# Reading a nanobody interface with a plasmid stabilization protein

The starting design is a 123-residue nanobody that sits against a mostly helical face of a plasmid stabilization protein from the Bacteroidota/Chlorobiota group. Every structure and binding outcome here comes from computation rather than experiment.

Target sequence: MKEVQWTETAKKTLQETSDFILELWNSNVNDGFVEQLEYRINQLQNNPELGTAFQNTQIRKLVIHKTVSLFYTNTPKYIKLLVIWDNRQNSDKLLDKLTDANKR

Starting design: EVQLVESGGGLVQPGGSLRLSCAASGFSLSSLRRIGWVRRAPGKGEELVAYIWTGLRITWYADSVKGRFTISADISKNTAYLQMNSLRVEDTAVYYCARVLNVGGRRYQYDYWGQGTLVTVSS

In silico complex, binder last:
């Protein structure tokens, strides 16, 4: 099983997404999101190439839920988690966050 | 129903160490998703000092305790821990464990509060 590294941007966007789901919906929906995220990360640790290439870069995208995706890179040492993102948001902000996460 | 019970508080000298425990019953610790430690001192508000995402195994620490406190979870014992090292007088507080829901707002931040365990750091 390949090791996972959480960037600070990924941790922050996880918290923001979880907080949003809790405020908009309830704890049951948030628990479901977190459970699905855990499951998909475990799949990724067993198959790092599971996500699809993003814009012909080394960044990969893995759908967690219909509107929420996980962005990551598969480095030689570990799977580097970059951003958790709702795809209805402005894509320009996504690129900024990916750049910030990838520098670390 | 979910219950969280804290233990391990006591009196220690500055520079000392304590380990707090938070035993869960009614639900598995993993099903609660995020567990944390909140402290309250007399005349002060509450401060979230640390949390852990139990399944994802990532942690967060307040700047006031970073490098001195370590949160962990043992799913097989259904228990979370807070290892507190290099204790200071300002760490004196009642420590509660709770399920952490929301840390960005003020509403619905925590539930399933325990009764607390007192930590006193004094010469």
């Amino acid at each position: 099983m390949k090791e996972v590294q959480w960037t600070e941007t990924a941790k922050k966007t996880l918290q923001e997404t979880s907080d949003f789901i809790l405020e908009l919906w309830n704890s049951n929906v948030n628990d479901g999101f977190v459970e699905q995220l855990e499951y998909r990360i475990n799949q990724l640790q067993n198959n790092p190439e599971l996500g699809t290439a993003f814009q012909n870069t080394q960044i990969r995208k893995l759908v967690i839920h219909k509107t929420v995706s996980l962005f990551y890179t598969n480095t030689p040492k570990y799977i580097k988690l970059l951003v958790i993102w709702d795809n209805r948001q402005n894509s320009d902000k996504l690129l900024d966050k990916l750049t910030d996460a990838n520098k670390r | 129903e979910v219950q969280l019970v804290e233990s391990g508080g006591g009196l220690v000298q500055p520079g000392g160490s304590l380990r707090l425990s938070c035993a869960a019953s009614g639900f598995s610790l993993s099903s609660l998703r995020r567990i944390g430690w909140v402290r309250r001192a007399p005349g002060k508000g509450e401060e979230l000092v640390a949390y852990i995402w139990t399944g994802l195994r990532i942690t967060w620490y307040a700047d006031s305790v970073k490098g001195r406190f370590t949160i962990s979870a043992d799913i097989s014992k259904n228990t979370a821990y807070l290892q507190m090292n290099s204790l200071r007088v300002e760490d004196t507080a009642v420590y509660y464990c709770a399920r952490v829901l929301n840390v960005g707002g003020r509403r619905y931040q925590y539930d399933y509060w325990g009764q607390g365990t007192l930590v006193t750091v004094s010469s």

Residues are numbered sequentially along each chain, not by an antibody scheme. In the binder's CDR1 loop, Arg33 forms salt bridges with target Glu35 and Glu38, and Arg34 with target Asp19. CDR2 lays Trp53, Leu56 and Ile58 over a patch that includes target Trp6, Leu14 and Val34. In CDR3, Arg99 pairs with target Asp31, while residues 101 to 104 run along target Gln15, Asp19 and Leu22.

Each variant is compared with its parent, the best design so far.

## 1. Y51Q

Binder Tyr51 hydrogen-bonds to target Gln15. Predicted affinity after Y51Q is reduced, so tyrosine stays. The variant has no reliable placement on the target. Glutamine can also hydrogen-bond, but may lack the reach and rigidity needed here.

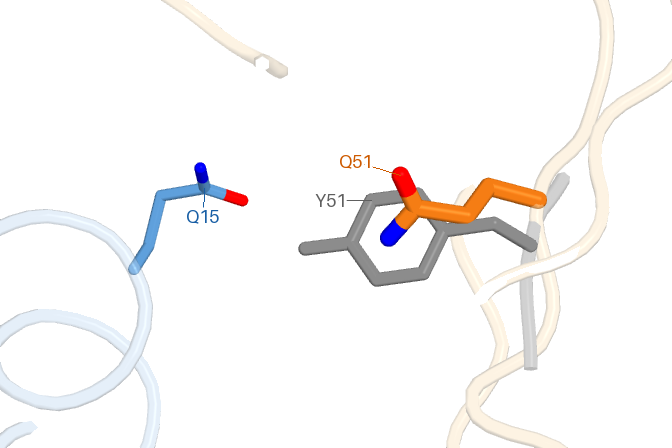
Y51Q beside target Gln15, with the old side chain gray, the new one orange and target residues blue. In every panel, a dashed line is a polar contact in that particular model; some don't hold up in repeat predictions, and the text doesn't count them.

## 2. W53Y

Binder Trp53 rests against target Leu14 and Val34. W53Y is predicted to render the binder less potent and is set aside. The model settles on no clear binding position, perhaps because the smaller ring covers these hydrophobic residues less well.

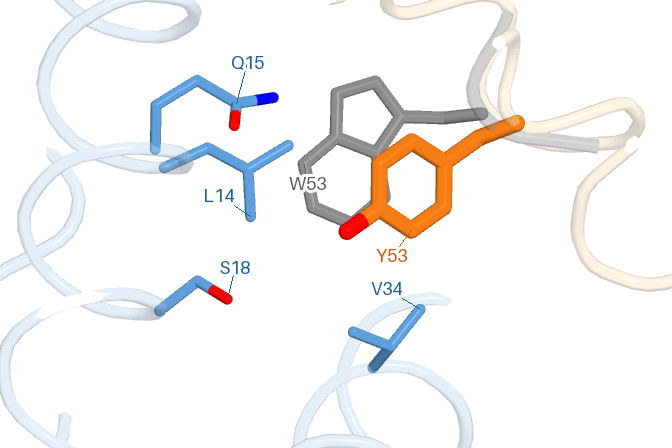
W53Y with target Leu14, Gln15, Ser18 and Val34.

## 3. R33N

Besides pairing with target Glu35 and Glu38, binder Arg33 lies against target Asp31 and Val34. The computed effect of R33N on binding is a reduction, and the parent stands. The new geometry is uncertain, but a short, neutral side chain would forfeit the salt bridges.

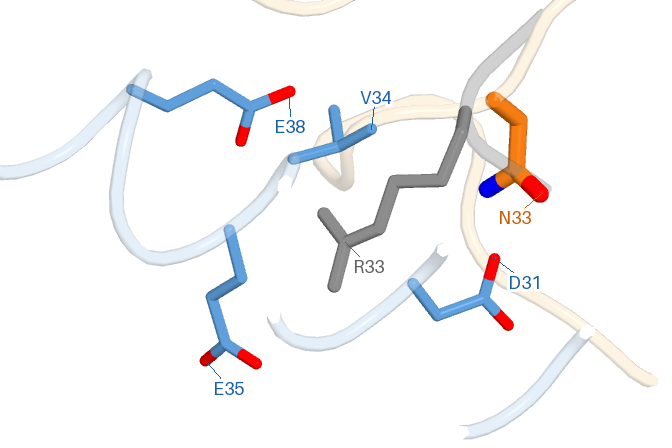
R33N laid onto the parent's pose, with target Asp31, Val34, Glu35 and Glu38.

## 4. R33K

The same arginine, facing the same acidic patch, now becomes lysine. Relative to the parent, R33K is predicted to bind far better, and it is carried forward. Lys33 preserves the salt bridges and packing, and also lies against target Glu35. Its slimmer tip may fit the positive charge more snugly between the glutamates.

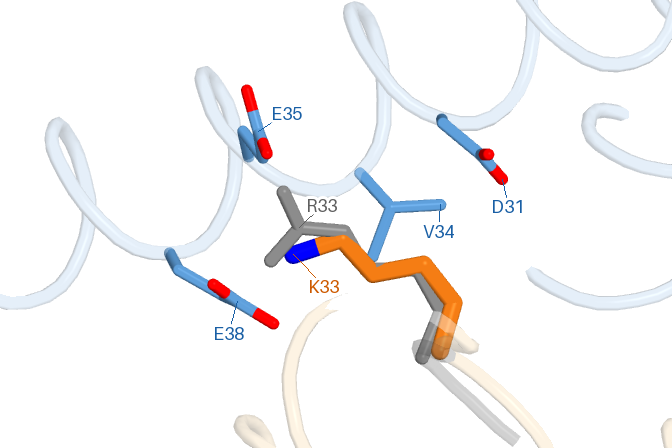
R33K with target Asp31, Val34, Glu35 and Glu38.

## 5. I58V

Binder Ile58 contacts target Trp6 and Lys11. Modelled affinity improves after I58V, which joins the parent. Valine holds both contacts with one carbon fewer, and binder Leu56 now reaches target Leu14 and Leu37. Trimming one side chain seems to let its neighbor settle in.

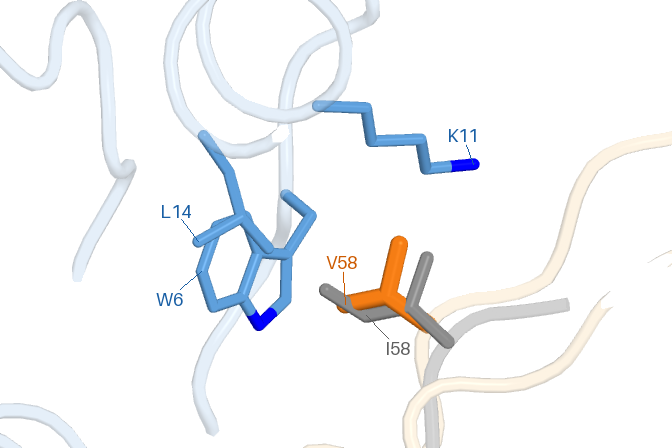
I58V with target Trp6, Lys11 and Leu14.

## 6. L56W

Binder Leu56 sits among target Trp6, Leu14, Leu37 and Glu38. L56W renders the binder far less potent in the prediction, so leucine remains. No dependable arrangement of the complex emerges. The rigid indole is probably too large for this space.

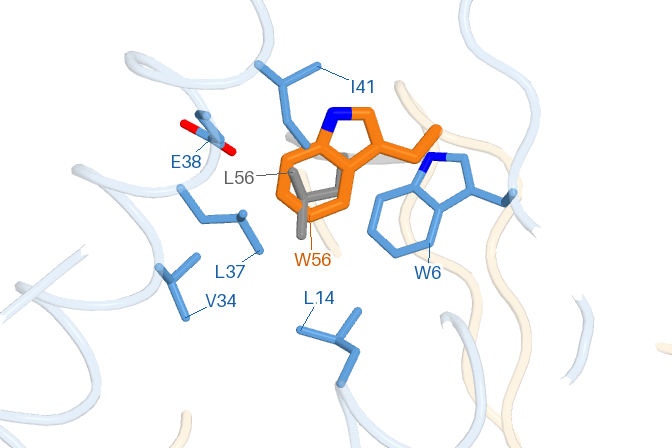
L56W with target Trp6, Leu14, Val34, Leu37, Glu38 and Ile41.

## 7. N102G

In CDR3, Asn102 leans on target Asp19 and Leu22. The predicted effect of N102G on binding is an improvement, making this the new parent. Glycine only grazes those residues, and binder Arg34 loses its salt bridge to target Asp19, so the contacts do not explain the gain. Glycine's backbone freedom may ease strain in the loop.

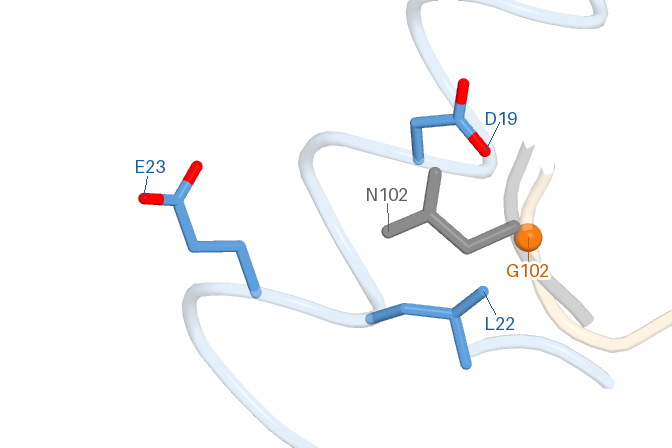
N102G with target Asp19, Leu22 and Glu23.

## 8. L56K

Lysine replaces binder Leu56, which touches target Glu38 as well as Trp6, Leu14 and Leu37. Relative to the parent, L56K is expected to bind far worse and is dropped. The binder cannot be placed with confidence. Burying a charge among hydrophobic residues likely costs more than pairing with the glutamate could repay.

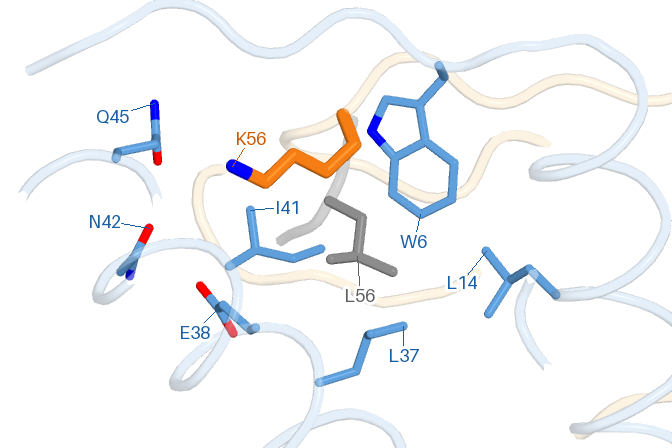
L56K with nearby target residues including Trp6, Leu14, Leu37 and Glu38.

## 9. V103H

Binder Val103 touches target Gln15, and its backbone hydrogen-bonds to target Asp19. Predicted affinity after V103H is essentially unchanged, so valine stays.

Histidine keeps the backbone bond but not the packing, and binder Gly104 loses its own backbone bond to Asp19. Meanwhile, binder Arg34 regains its salt bridge and binder Tyr108 hydrogen-bonds to Gln15. These gains and losses plausibly cancel.

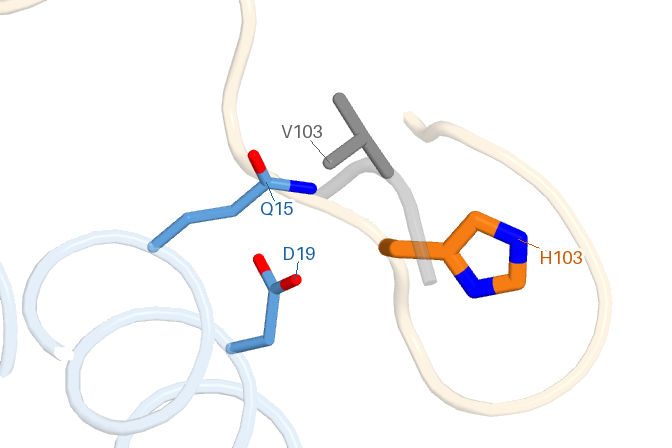
V103H with target Gln15 and Asp19.

## 10. Y108F

Binder Tyr108 rests on target Leu22. Y108F, which removes the hydroxyl, leaves the binder neither more nor less potent in the model and is not adopted. Phenylalanine makes no consistent target contact, suggesting that the original one contributes little.

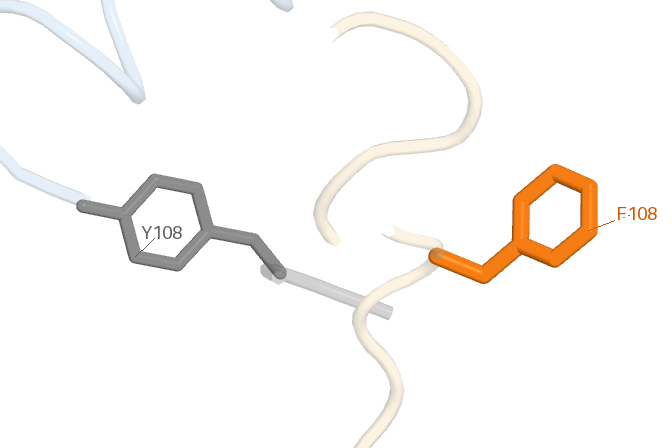
Y108F with the parent laid onto the new pose and no target residue close enough to draw.

## 11. V58Y

Binder Val58 lies against target Trp6 and Lys11. The computed effect of V58Y on binding is a large reduction, and valine is retained.

Tyrosine additionally reaches target Leu14, but the nanobody shifts. Binder Leu32 meets target Glu35, and binder Leu56 gains contact with target Val34 and a backbone hydrogen bond to Trp6. Binder Lys33, however, loses its packing against Val34 and Glu35 and its salt bridge to Glu35. The bulky ring appears to lever a valuable interaction apart.

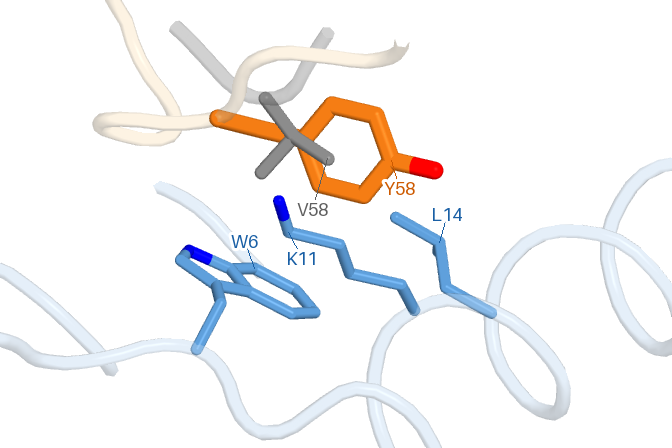
V58Y with target Trp6, Lys11 and Leu14.

## 12. G55H

Binder Gly55 only brushes target Glu38. Relative to the parent, G55H is predicted to bind worse, so glycine stays. Histidine presses against Glu38, binder Val58 reaches target Leu14, and the Arg34 salt bridge returns. Yet binder Leu56 loses target Leu14 and Leu37, and that hydrophobic packing is probably worth more.

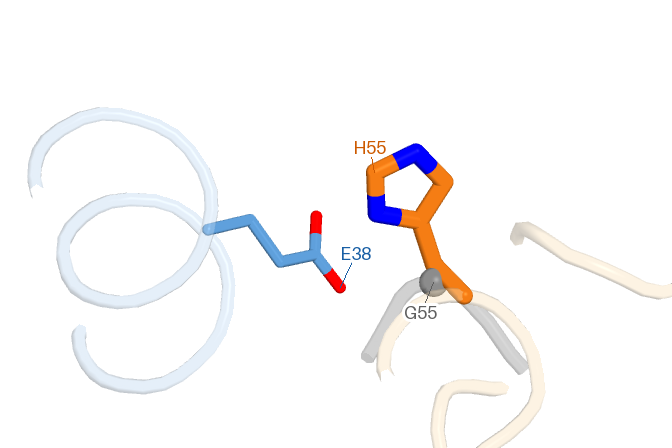
G55H beside target Glu38.

## 13. W53Y

This substitution recurs in the current parent, where Trp53 contacts target Leu14, Ser18 and Val34. Predicted affinity after W53Y is sharply reduced, and tryptophan remains.

Tyrosine still touches Leu14 and Val34 and hydrogen-bonds to Ser18. Binder Tyr51 and Val58 gain packing, and Arg34 again pairs with target Asp19. In CDR3, though, Val103 and Gly104 lose their backbone bonds to Asp19, and Val103 leaves target Gln15. The larger ring may be needed to seat both loops together.

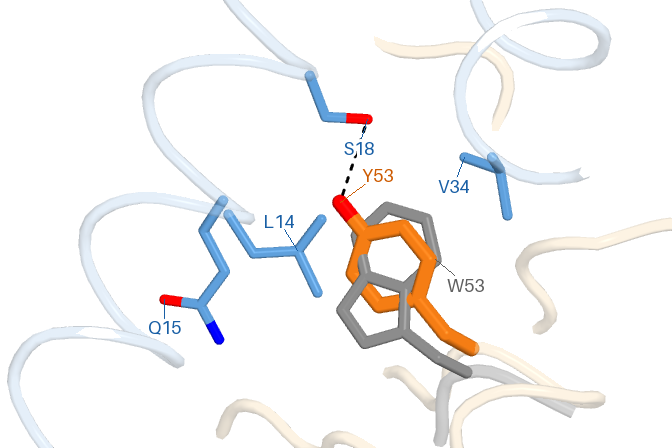
W53Y in the current parent, with target Leu14, Gln15, Ser18 and Val34.

## 14. R106A

Binder Arg106 makes glancing contact with target Glu23. R106A leaves predicted potency about the same, and the parent stands. Alanine just skims target Leu22, and binder Gly104 loses its backbone bond to target Asp19. The arginine's charge seems dispensable.

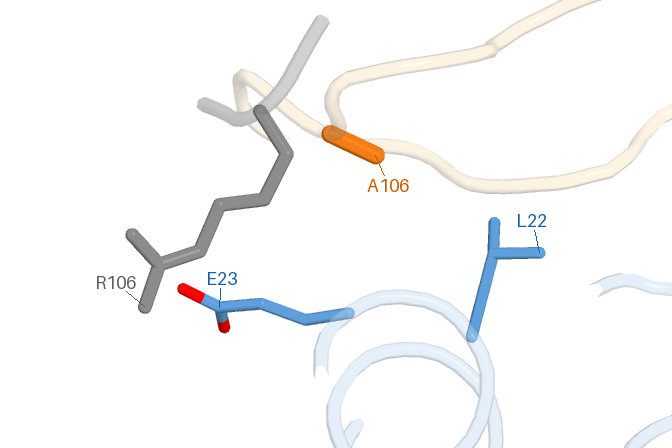
R106A with target Leu22 and Glu23.

## 15. Y51D

Binder Tyr51 still hydrogen-bonds to target Gln15. The modelled effect of Y51D on binding is a reduction, so it is not kept. Aspartate finds no lasting contact with the target. Like glutamine, it is probably too short to stand in for tyrosine.

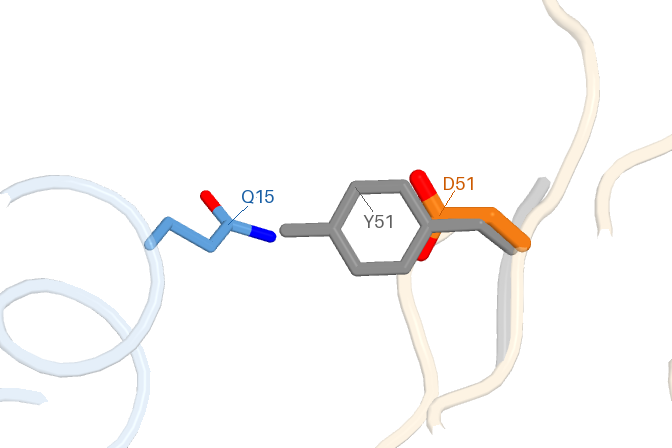
Y51D beside target Gln15.

## 16. R106W

Tryptophan replaces binder Arg106, which only just reaches target Glu23. Relative to the parent, R106W is expected to bind about the same, and arginine stays. The new ring has no stable target contact. Tolerance of both alanine and tryptophan suggests an exposed position at the rim.

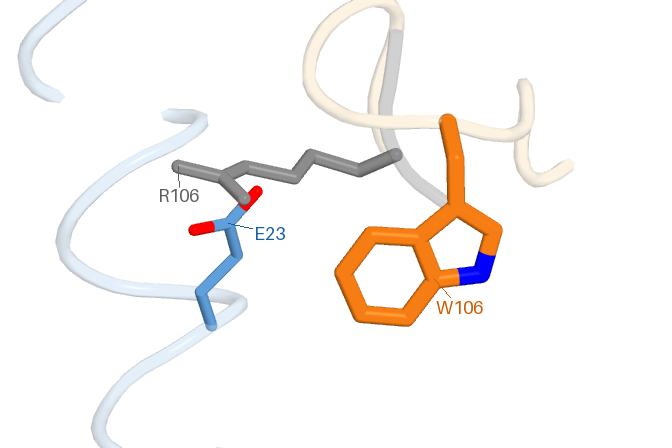
R106W beside target Glu23.

## The resulting design

The best design carries R33K+I58V+N102G. It has a confidently modelled interface and is predicted to bind far better than the start.

Final sequence: EVQLVESGGGLVQPGGSLRLSCAASGFSLSSLKRIGWVRRAPGKGEELVAYIWTGLRVTWYADSVKGRFTISADISKNTAYLQMNSLRVEDTAVYYCARVLGVGGRRYQYDYWGQGTLVTVSS

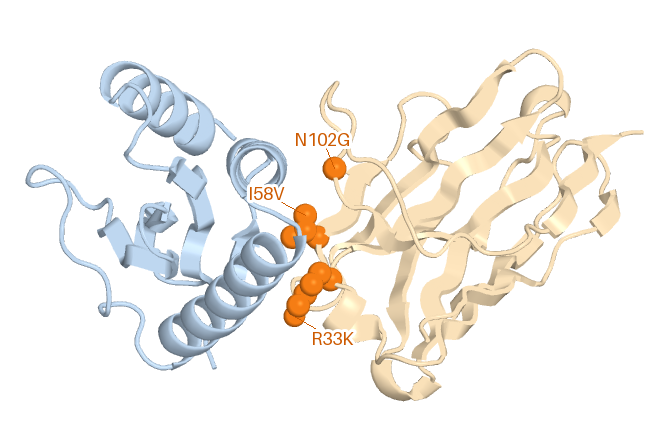
The final complex, with the target pale blue, the binder pale orange and the R33K+I58V+N102G changes as orange spheres.

## What this target wants from a binder

The predictions favor positive charge facing the target's acidic patch. At binder position 33, lysine suits target Glu35 and Glu38 best, followed by arginine and then neutral asparagine. Binder Arg99 pairs with target Asp31, though no variant tests it.

Over target Trp6, Leu14, Val34 and Leu37, they favor closely sized hydrophobic side chains: tryptophan at binder position 53, leucine at 56 and valine at 58. Alongside these, binder Tyr51 reaches target Gln15. In CDR3, glycine is preferred to asparagine at 102, next to the backbone of 103 and 104 that meets target Asp19. The side chains tried at 103, 106 and 108 make little difference.

The changes to avoid are extra bulk at 55, 56 or 58, a positive charge at 56, and smaller side chains at 51 or 53. New contacts do not improve predicted binding when they come at the expense of Lys33's pairing or Leu56's fit.